The target is peptide methionine sulfoxide reductase MsrA.

Target sequence: MTTHAAATTAAATASATASANPSATDTITLGGGCFWCTEAVYERVKGVLAVESGYCNGPVKNPTYEQVCSGDTGHAEVVRVEFGTAQITLREVLEIFFVIHDPTTLNRQGNDAGTQYRSGIYFHDAAQQAVAREVLAEVDAHHGGRAVTELLPEQNYSRAEAYHQHYFANHPNQGYCAMVVAPKVEKFRKTFASKVQPA

Starting antibody Fv, with its heavy (H:) and light (L:) chains each numbered sequentially: VH: QVQLQESGPGLVKPSETLSLTCSISGVSIDSLTSSWIRQSPGKGLEWIGYIRLEIFINYNPSLKSRLTISVDTSKNQFSLKITSVTAADTAVYYCASGRFDNGIALEYWGQGTPVTVSS VL: EIVLTQSPATLSVSPGGRASLSCRASQSIYSYLSWYQQKPGQAPRLVIYGASTRATDISPRFSGSRSGTDFNLTISRMQSGDFAVYFCQQLLRLPRTFGQGTKLEIK

Predicted complex (target, then binder):
Amino acid sequence: MTTHAAATTAAATASATASANPSATDTITLGGGCFWCTEAVYERVKGVLAVESGYCNGPVKNPTYEQVCSGDTGHAEVVRVEFGTAQITLREVLEIFFVIHDPTTLNRQGNDAGTQYRSGIYFHDAAQQAVAREVLAEVDAHHGGRAVTELLPEQNYSRAEAYHQHYFANHPNQGYCAMVVAPKVEKFRKTFASKVQPA
Amino acid sequence: QVQLQESGPGLVKPSETLSLTCSISGVSIDSLTSSWIRQSPGKGLEWIGYIRLEIFINYNPSLKSRLTISVDTSKNQFSLKITSVTAADTAVYYCASGRFDNGIALEYWGQGTPVTVSS
Amino acid sequence: EIVLTQSPATLSVSPGGRASLSCRASQSIYSYLSWYQQKPGQAPRLVIYGASTRATDISPRFSGSRSGTDFNLTISRMQSGDFAVYFCQQLLRLPRTFGQGTKLEIK
């Protein structure tokens, strides 16, 4: 069982035996289009402990879903992904991210157009930034320099409304879920078979 | 059972290209992150680079300008080329792959193939 | 580049004894550290990954631990097959550096 507490920072740990906790967690925030899609995938990833849908990196405080959908809040639709670092690495979390969404379409994901659907990695510390920069550079090279994913600190995060949480799990036959979300989940299952949580 | 096997010339002349292939059996290469590692006599292990899904490719900065790692999914193989070799490139070369937490941990290793760079 | 410093360079242990090998990272790598065993003339073999998880078919006599940037591999009740060179590798950043190795030999 993965603990919910990080063992320590590097600076704090030279003599601390309590920091030898066998499990550690980390959290990163990702925008890859509609958060129902990204949530659905990450809920099924082995080593992911929690997924929360939300909004971040726009100036409007405590926005509603309706406000965000207007495209005028500056926010991206995102998921916060909490994961056990002994079970899955940050690099692998980011590899999944870049396989399941298109990082080359500015302010768009498939048929979803608007700044709320932009590709973004919103890091929580400098170590995450460094890893994300490495992965993004690889992805950008693969796409011939056309990746548009932003790499920024997470700012002004708000949890999305309760009815958005676990939406695909609760409504798998809803039209958008069947036509858009389910194919992304299937792409994840095919590409990362060893990372699929047992049913 | 997963098996990895290096192949390629054991002797390469200075300034030429070292070219190695790793054949994988027992699992699809698409489920693996696949790496090249080398070890000079009496020295430690040096990570050369990796490839995953033809998308995620990276190299040791010390060798980057001379390296190419590629994959042939249809043959379940991946390869290494190092151009402009010198005596410093003499080593035992290993291919290694893993599937633990995206394959970073190197669970599967080839037996190693010695390569000598000599006139 | 993250430097891994292993100590000691050589460790002599009597059969049946207990070995403790150290690997220190130059900066935080969380638990992204693996340990490998290499016997003469053989490829390395994964022993521990994720700092503390034993690889497939590795005896429970092997255990790994982390305290901040300090990592340890402990082998209890040393057997003849355990005398080898051990390498740590960090898996957080590129390049995926290895430590220089610790030779574990019969006392």

All structures and outcomes here are computed by a prediction model rather than measured, and real binding may differ.

The first mutant takes L:arginine 93 to isoleucine in CDR-L3. The arginine lies against the target's Ala130 and Glu134 (target residues carry no prefix) and forms a salt bridge with the glutamate. The mutant scores level with the starting design, which remains the incumbent. In a shifted pose, isoleucine still touches both residues but cannot pair with the charge, suggesting that packing matters more here than the salt bridge.

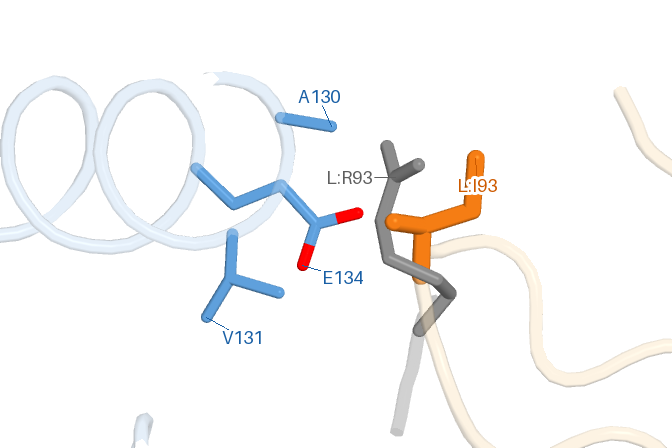
L:arginine 93 to isoleucine near Ala130, Val131 and Glu134, with the old side chain in gray, the new one in orange and target residues in blue. The close-ups each come from a single predicted structure, whose polar contacts are dashed; only those that persist from model to model count as bonds in the text.

In CDR-H3, the mutation H:aspartate 101 to serine alters a residue that only grazes Gln87 and Lys195. The result is a far poorer predicted binder. Serine just brushes Glu92, and the antibody moves. L:Tyr32 trades Thr89 for Val131, L:Leu92 takes over Ala130 from L:Arg93, L:Leu94 stops packing against Glu134, and L:Arg93 comes close to the like charge of Arg133. The aspartate may help set the loop's shape or the docking angle, since its own contacts hardly account for the loss.

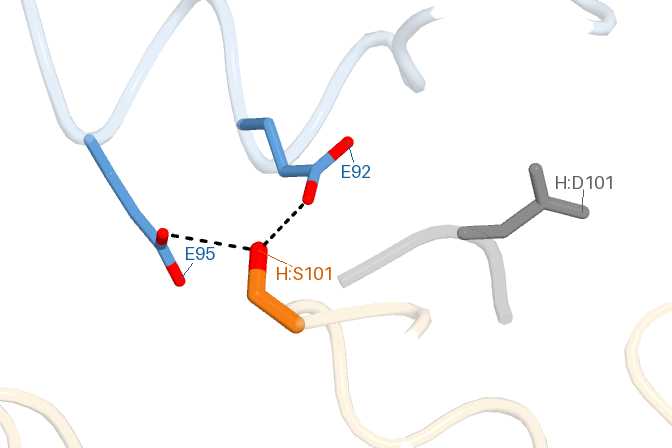
H:aspartate 101 to serine near Glu92 and Glu95, with the old binder laid onto the new pose.

H:Leu53, in CDR-H2, rests against Thr191 and Phe192. Changing H:leucine 53 to isoleucine gives a mutant that scores far below the incumbent, and the model cannot place it reliably on the target. The two side chains are equal in size and similarly hydrophobic, so shape is the likely issue. Isoleucine branches next to the backbone, which could strain the loop or spoil the fit against Phe192.

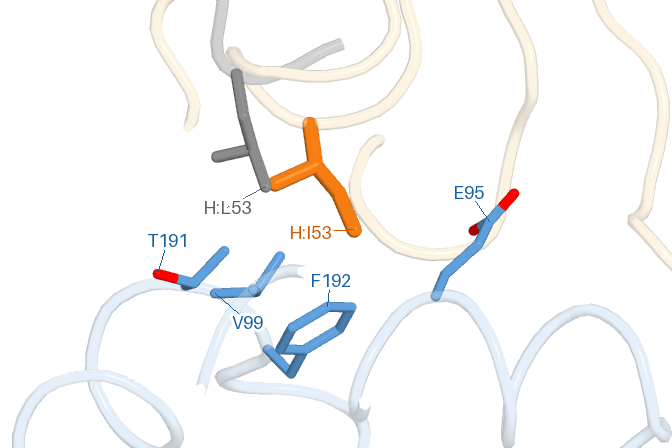
H:leucine 53 to isoleucine, with Glu95, Val99, Thr191 and Phe192.

Two residues along, H:isoleucine 55 to serine replaces a side chain that leans on His142. This is a much poorer predicted binder, with no dependable docking arrangement. Serine is small and polar, and presumably leaves uncovered the part of the histidine ring that isoleucine shields with its hydrocarbon bulk.

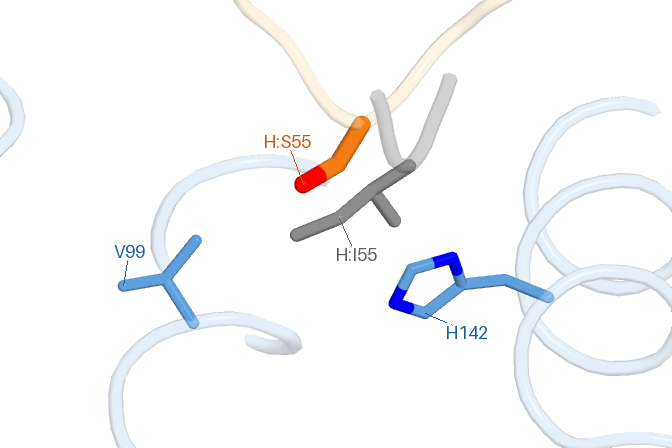
H:isoleucine 55 to serine, with Val99 and His142.

The mutation H:asparagine 58 to arginine, also in CDR-H2, concerns a residue that both hydrogen bonds to Glu138 and packs against it. The mutant falls far below the incumbent, and its position on the target is uncertain. A positive charge beside a glutamate looks attractive on paper, but the short amide already reaches its partner. Arginine is probably too long for the space available.

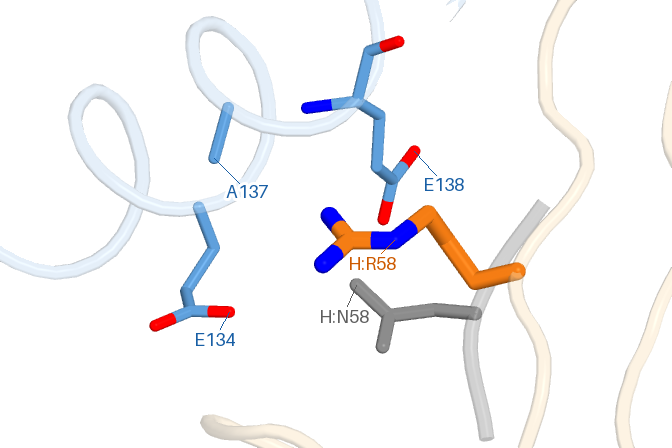
H:asparagine 58 to arginine, with Glu134, Ala137 and Glu138.

Back in CDR-L3, L:Arg96 sits near the target's Arg91, which puts two positive charges close together. With L:arginine 96 to serine, the design becomes a far poorer predicted binder and no longer docks convincingly. The contacts do not explain this, since the mutation removes an apparent repulsion. The arginine may support the neighboring loops, or suit a surface that also carries Glu134 and Glu138.

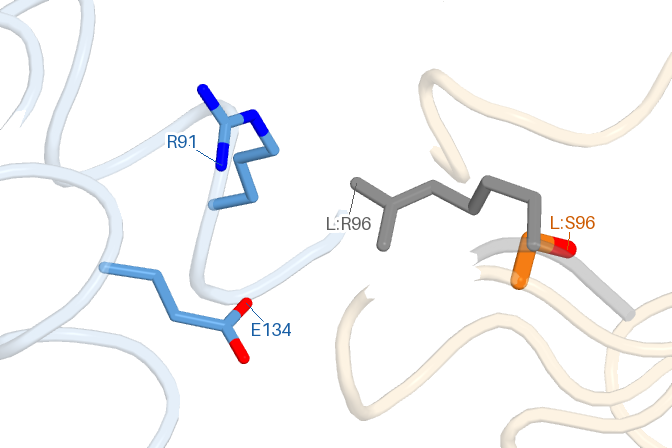
L:arginine 96 to serine, with Arg91 and Glu134.

H:tyrosine 50 to asparagine shortens a CDR-H2 residue that hydrogen bonds to Arg91 and Glu138. The mutant scores about the same as the incumbent and is not kept. Asparagine makes no consistent contact with the target, and as the pose adjusts, H:Asn58 loses its packing against Glu138 while L:Tyr30 picks up Pro22. Either the tyrosine's hydrogen bonds add little overall, or the rearrangement makes up for them.

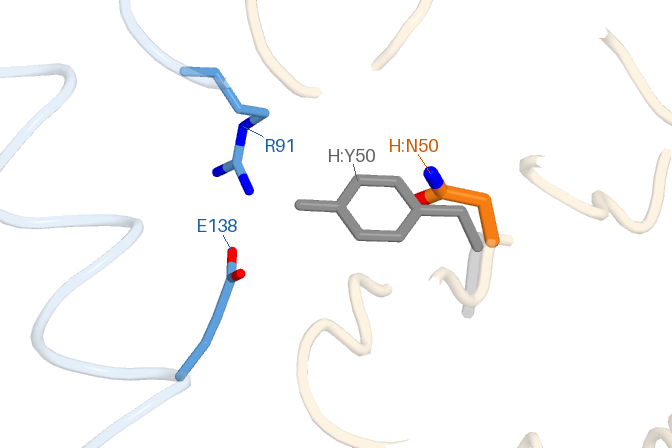
H:tyrosine 50 to asparagine, with Arg91 and Glu138.

H:Phe56 of CDR-H2 sits among Glu95, Val99, Val135 and Val139, a largely hydrophobic patch between two target helices. The mutation here is H:phenylalanine 56 to glutamine. It scores far below the incumbent and yields no trustworthy pose. A flexible amide is unlikely to fill this site as a broad, rigid ring does, and the valine side chains offer it no hydrogen bonds.

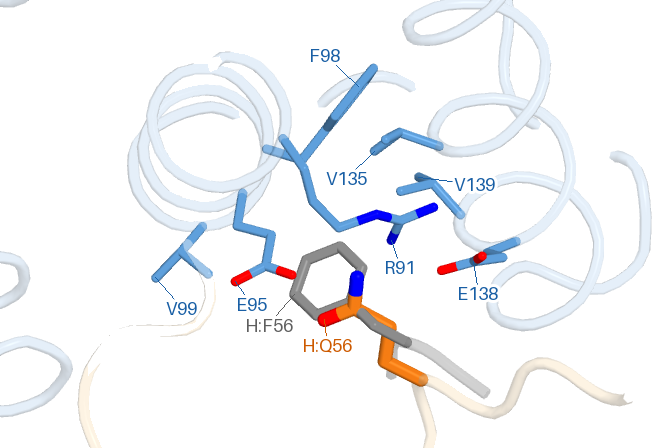
H:phenylalanine 56 to glutamine, laid onto the earlier design's pose, with Arg91, Glu95, Phe98, Val99, Val135, Glu138 and Val139.

With H:arginine 52 to proline, the residue in question is the CDR-H2 side chain that forms a salt bridge with Glu95. The mutant is a far poorer predicted binder, and the model cannot settle on a complex. Proline removes the charge and also restricts the backbone just ahead of H:Leu53, H:Ile55 and H:Phe56. Either effect could be responsible.

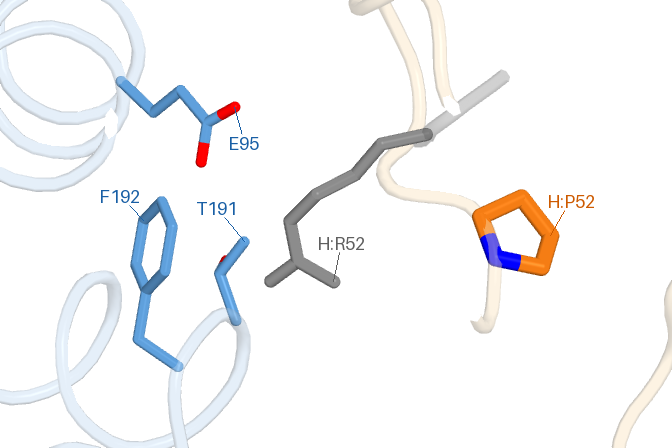
H:arginine 52 to proline, with Glu95, Thr191 and Phe192.

At the same position, H:arginine 52 to lysine puts a different basic group in place of the one paired with Glu95. This mutant is a better predicted binder and becomes the incumbent, so the lysine is carried forward. The pose shifts, and lysine keeps the salt bridge while also packing against the glutamate. Taken with the proline result, this suggests that the site favors a positive charge on a flexible chain, and that the slimmer amine fits more snugly than a guanidinium group.

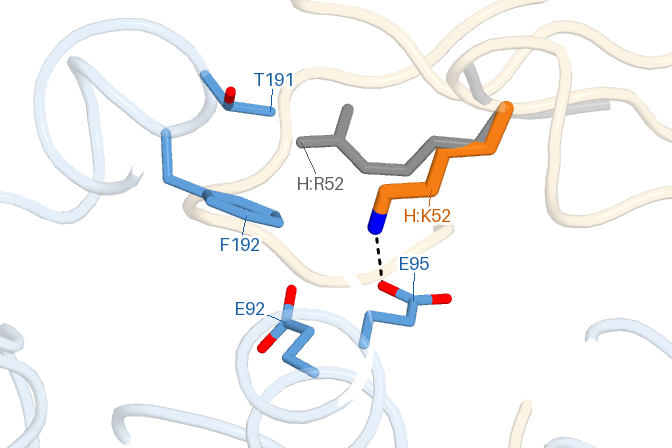
H:arginine 52 to lysine, with Glu92, Glu95, Thr191 and Phe192.

On this new background, H:isoleucine 55 to valine trims one carbon from the side chain that touches His142. The mutant scores below the incumbent. Valine still reaches the histidine, though in an altered pose. The loss is milder than serine caused on the earlier background, consistent with a position that rewards both hydrophobic character and the full reach of isoleucine.

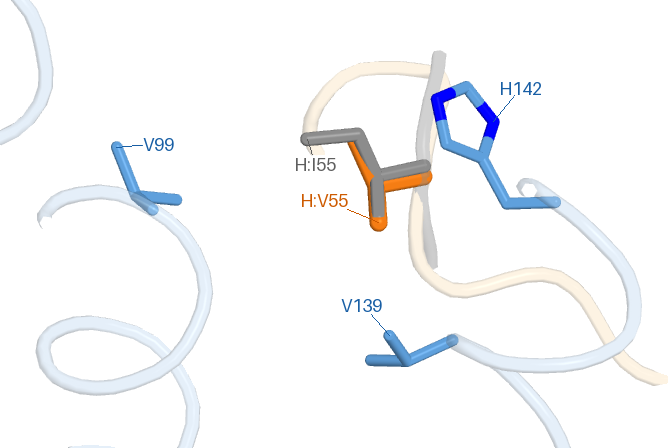
H:isoleucine 55 to valine, with Val99, Val139 and His142.

In the incumbent, H:Phe100 of CDR-H3 lies against the target's Phe192. Mutating H:phenylalanine 100 to leucine produces a poorer predicted binder. The antibody repositions, and the leucine makes a backbone hydrogen bond to Lys195 but does not pack against Phe192. The contact between aromatic rings is probably worth more than that bond, which needs no particular side chain.

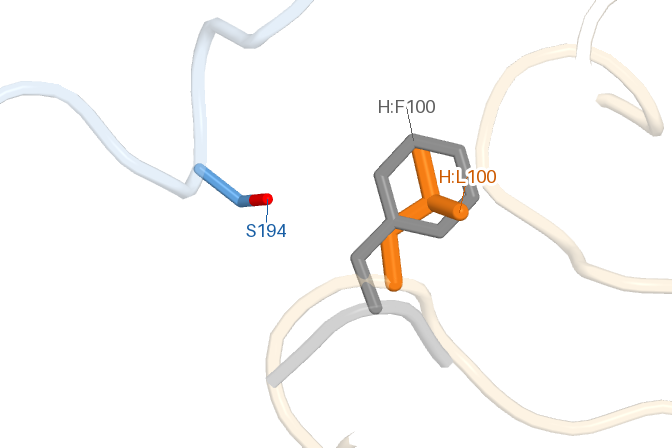
H:phenylalanine 100 to leucine near Ser194, with the old binder laid onto the new pose.

H:glutamate 54 to phenylalanine changes a CDR-H2 residue whose link to the target is a backbone hydrogen bond with His142. The design drops far below the incumbent, without a reliable pose. That bond could in principle survive the mutation, so the contacts give no clear explanation. A bulky, hydrophobic ring may crowd the histidine or disturb the turn that presents the neighboring side chains.

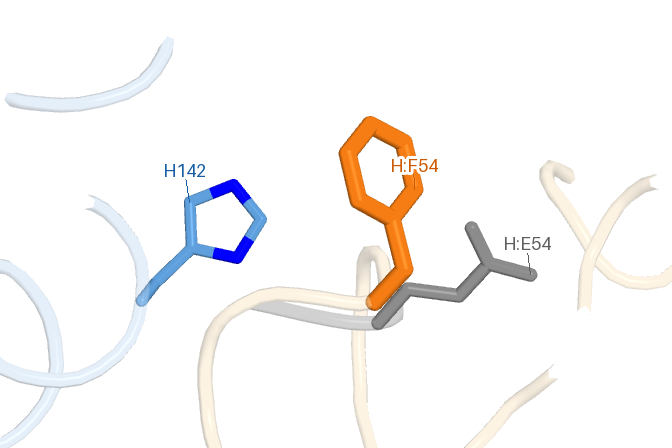
H:glutamate 54 to phenylalanine, with His142.

H:Phe56 now touches Phe98 as well as Glu95, Val99, Val135 and Val139, and the next mutation is H:phenylalanine 56 to leucine. This is a much poorer predicted binder, whose placement the model leaves unresolved. Leucine preserves the hydrophobic character that glutamine gave up, yet it too loses heavily. The patch therefore seems to need the size and flat shape of the aromatic ring.

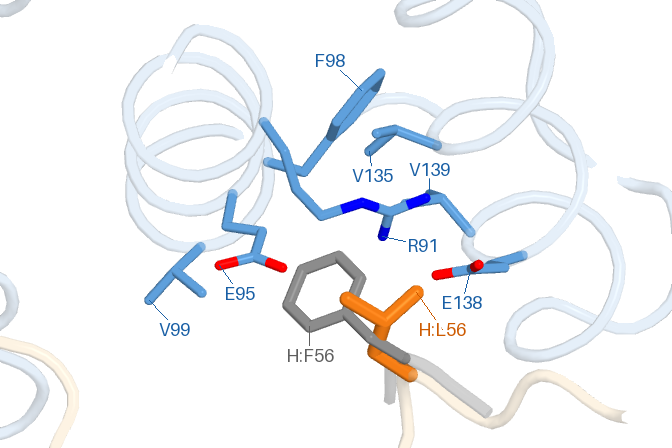
H:phenylalanine 56 to leucine, laid onto the earlier design's pose, with Arg91, Glu95, Phe98, Val99, Val135, Glu138 and Val139.

In CDR-L1, L:tyrosine 32 to asparagine replaces a ring that rests on Thr89. The mutant scores far below the incumbent. Asparagine keeps no lasting hold on the target, the pose changes, and L:Leu94 loses both its backbone hydrogen bond and its packing with Glu134. The tyrosine may act as a prop that holds the light chain at the angle CDR-L3 needs to meet that glutamate.

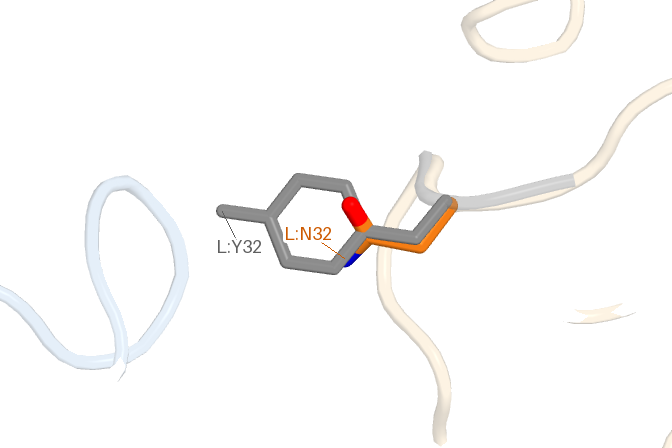
L:tyrosine 32 to asparagine, with the old binder laid onto the new pose and no target residue close enough to be drawn.

L:Leu94 itself, packed against Glu134 and bonded to it through the backbone, is the site of L:leucine 94 to isoleucine. The mutant is a comparable predicted binder, and the incumbent stays. Both interactions persist despite some movement of the pose. The same exchange is costly at H:Leu53, so this position appears less sensitive to shape, perhaps because the main chain supplies part of the contact.

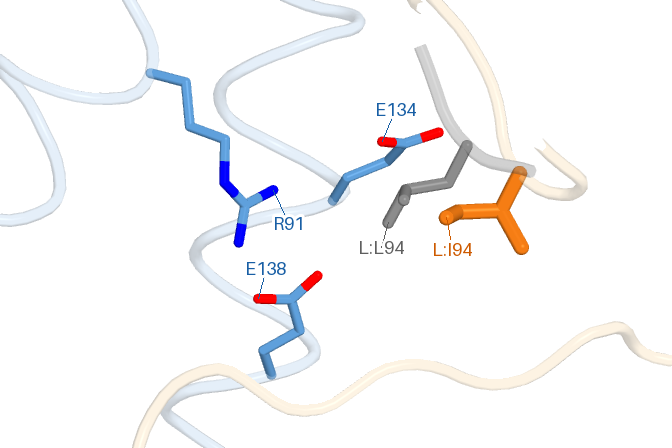
L:leucine 94 to isoleucine, with Arg91, Glu134 and Glu138.

The mutation L:tyrosine 30 to arginine falls in CDR-L1, where the tyrosine makes only glancing contact with Ala127. The mutant scores above the incumbent and takes its place. With a shift in pose, the arginine forms salt bridges to Asp26 and Asp125. The gain most likely comes from replacing an underused ring with a long, positively charged side chain that can reach an acidic pair at the edge of the interface.

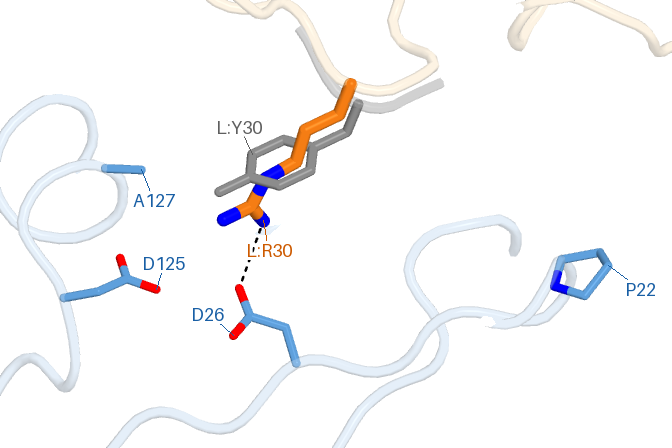
L:tyrosine 30 to arginine, with Pro22, Asp26, Asp125 and Ala127.

That mutant is the best design of the run, carrying H:arginine 52 to lysine and L:tyrosine 30 to arginine. It is a far better predicted binder than the starting antibody, and its interface is modelled with confidence.

Final sequence: VH: QVQLQESGPGLVKPSETLSLTCSISGVSIDSLTSSWIRQSPGKGLEWIGYIKLEIFINYNPSLKSRLTISVDTSKNQFSLKITSVTAADTAVYYCASGRFDNGIALEYWGQGTPVTVSS VL: EIVLTQSPATLSVSPGGRASLSCRASQSIRSYLSWYQQKPGQAPRLVIYGASTRATDISPRFSGSRSGTDFNLTISRMQSGDFAVYFCQQLLRLPRTFGQGTKLEIK

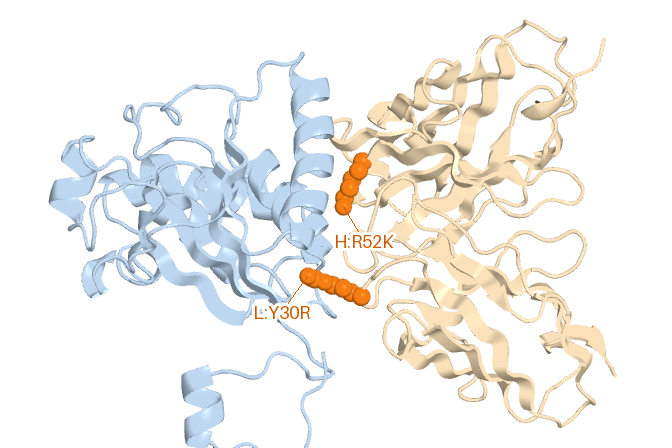
The whole final complex, with the target in pale blue, the binder in pale orange and the side chains that differ from the start as orange spheres.

Against MsrA, the predictions favor an interface built around a closely fitted CDR-H2. They favor phenylalanine at H:56 in the patch around Val99, Val135 and Val139, leucine at H:53 against Thr191 and Phe192, and isoleucine at H:55 against His142. Even conservative substitutions at these positions weaken predicted binding. The same loop does best keeping the short amide of H:Asn58 on Glu138, and keeping H:Glu54, whose backbone bonds to His142. Aromatic rings are also preferred at H:100, against Phe192, and at L:32, against Thr89.

The predicted gains come from positive side chains that fit particular acidic sites: lysine at H:52 for Glu95, and arginine at L:30 for Asp26 and Asp125. Charge matching alone is a poor guide, since arginine at H:58 is strongly disfavored and the salt bridge from L:Arg93 appears dispensable. There is some latitude at H:50, L:93 and L:94, each of which tolerates the one substitution tried. The predictions argue against shrinking the hydrophobic anchors, placing proline at H:52 or a bulky ring at H:54, and cutting H:Asp101 or L:Arg96 back to serine, as both seem to matter more than their direct contacts suggest.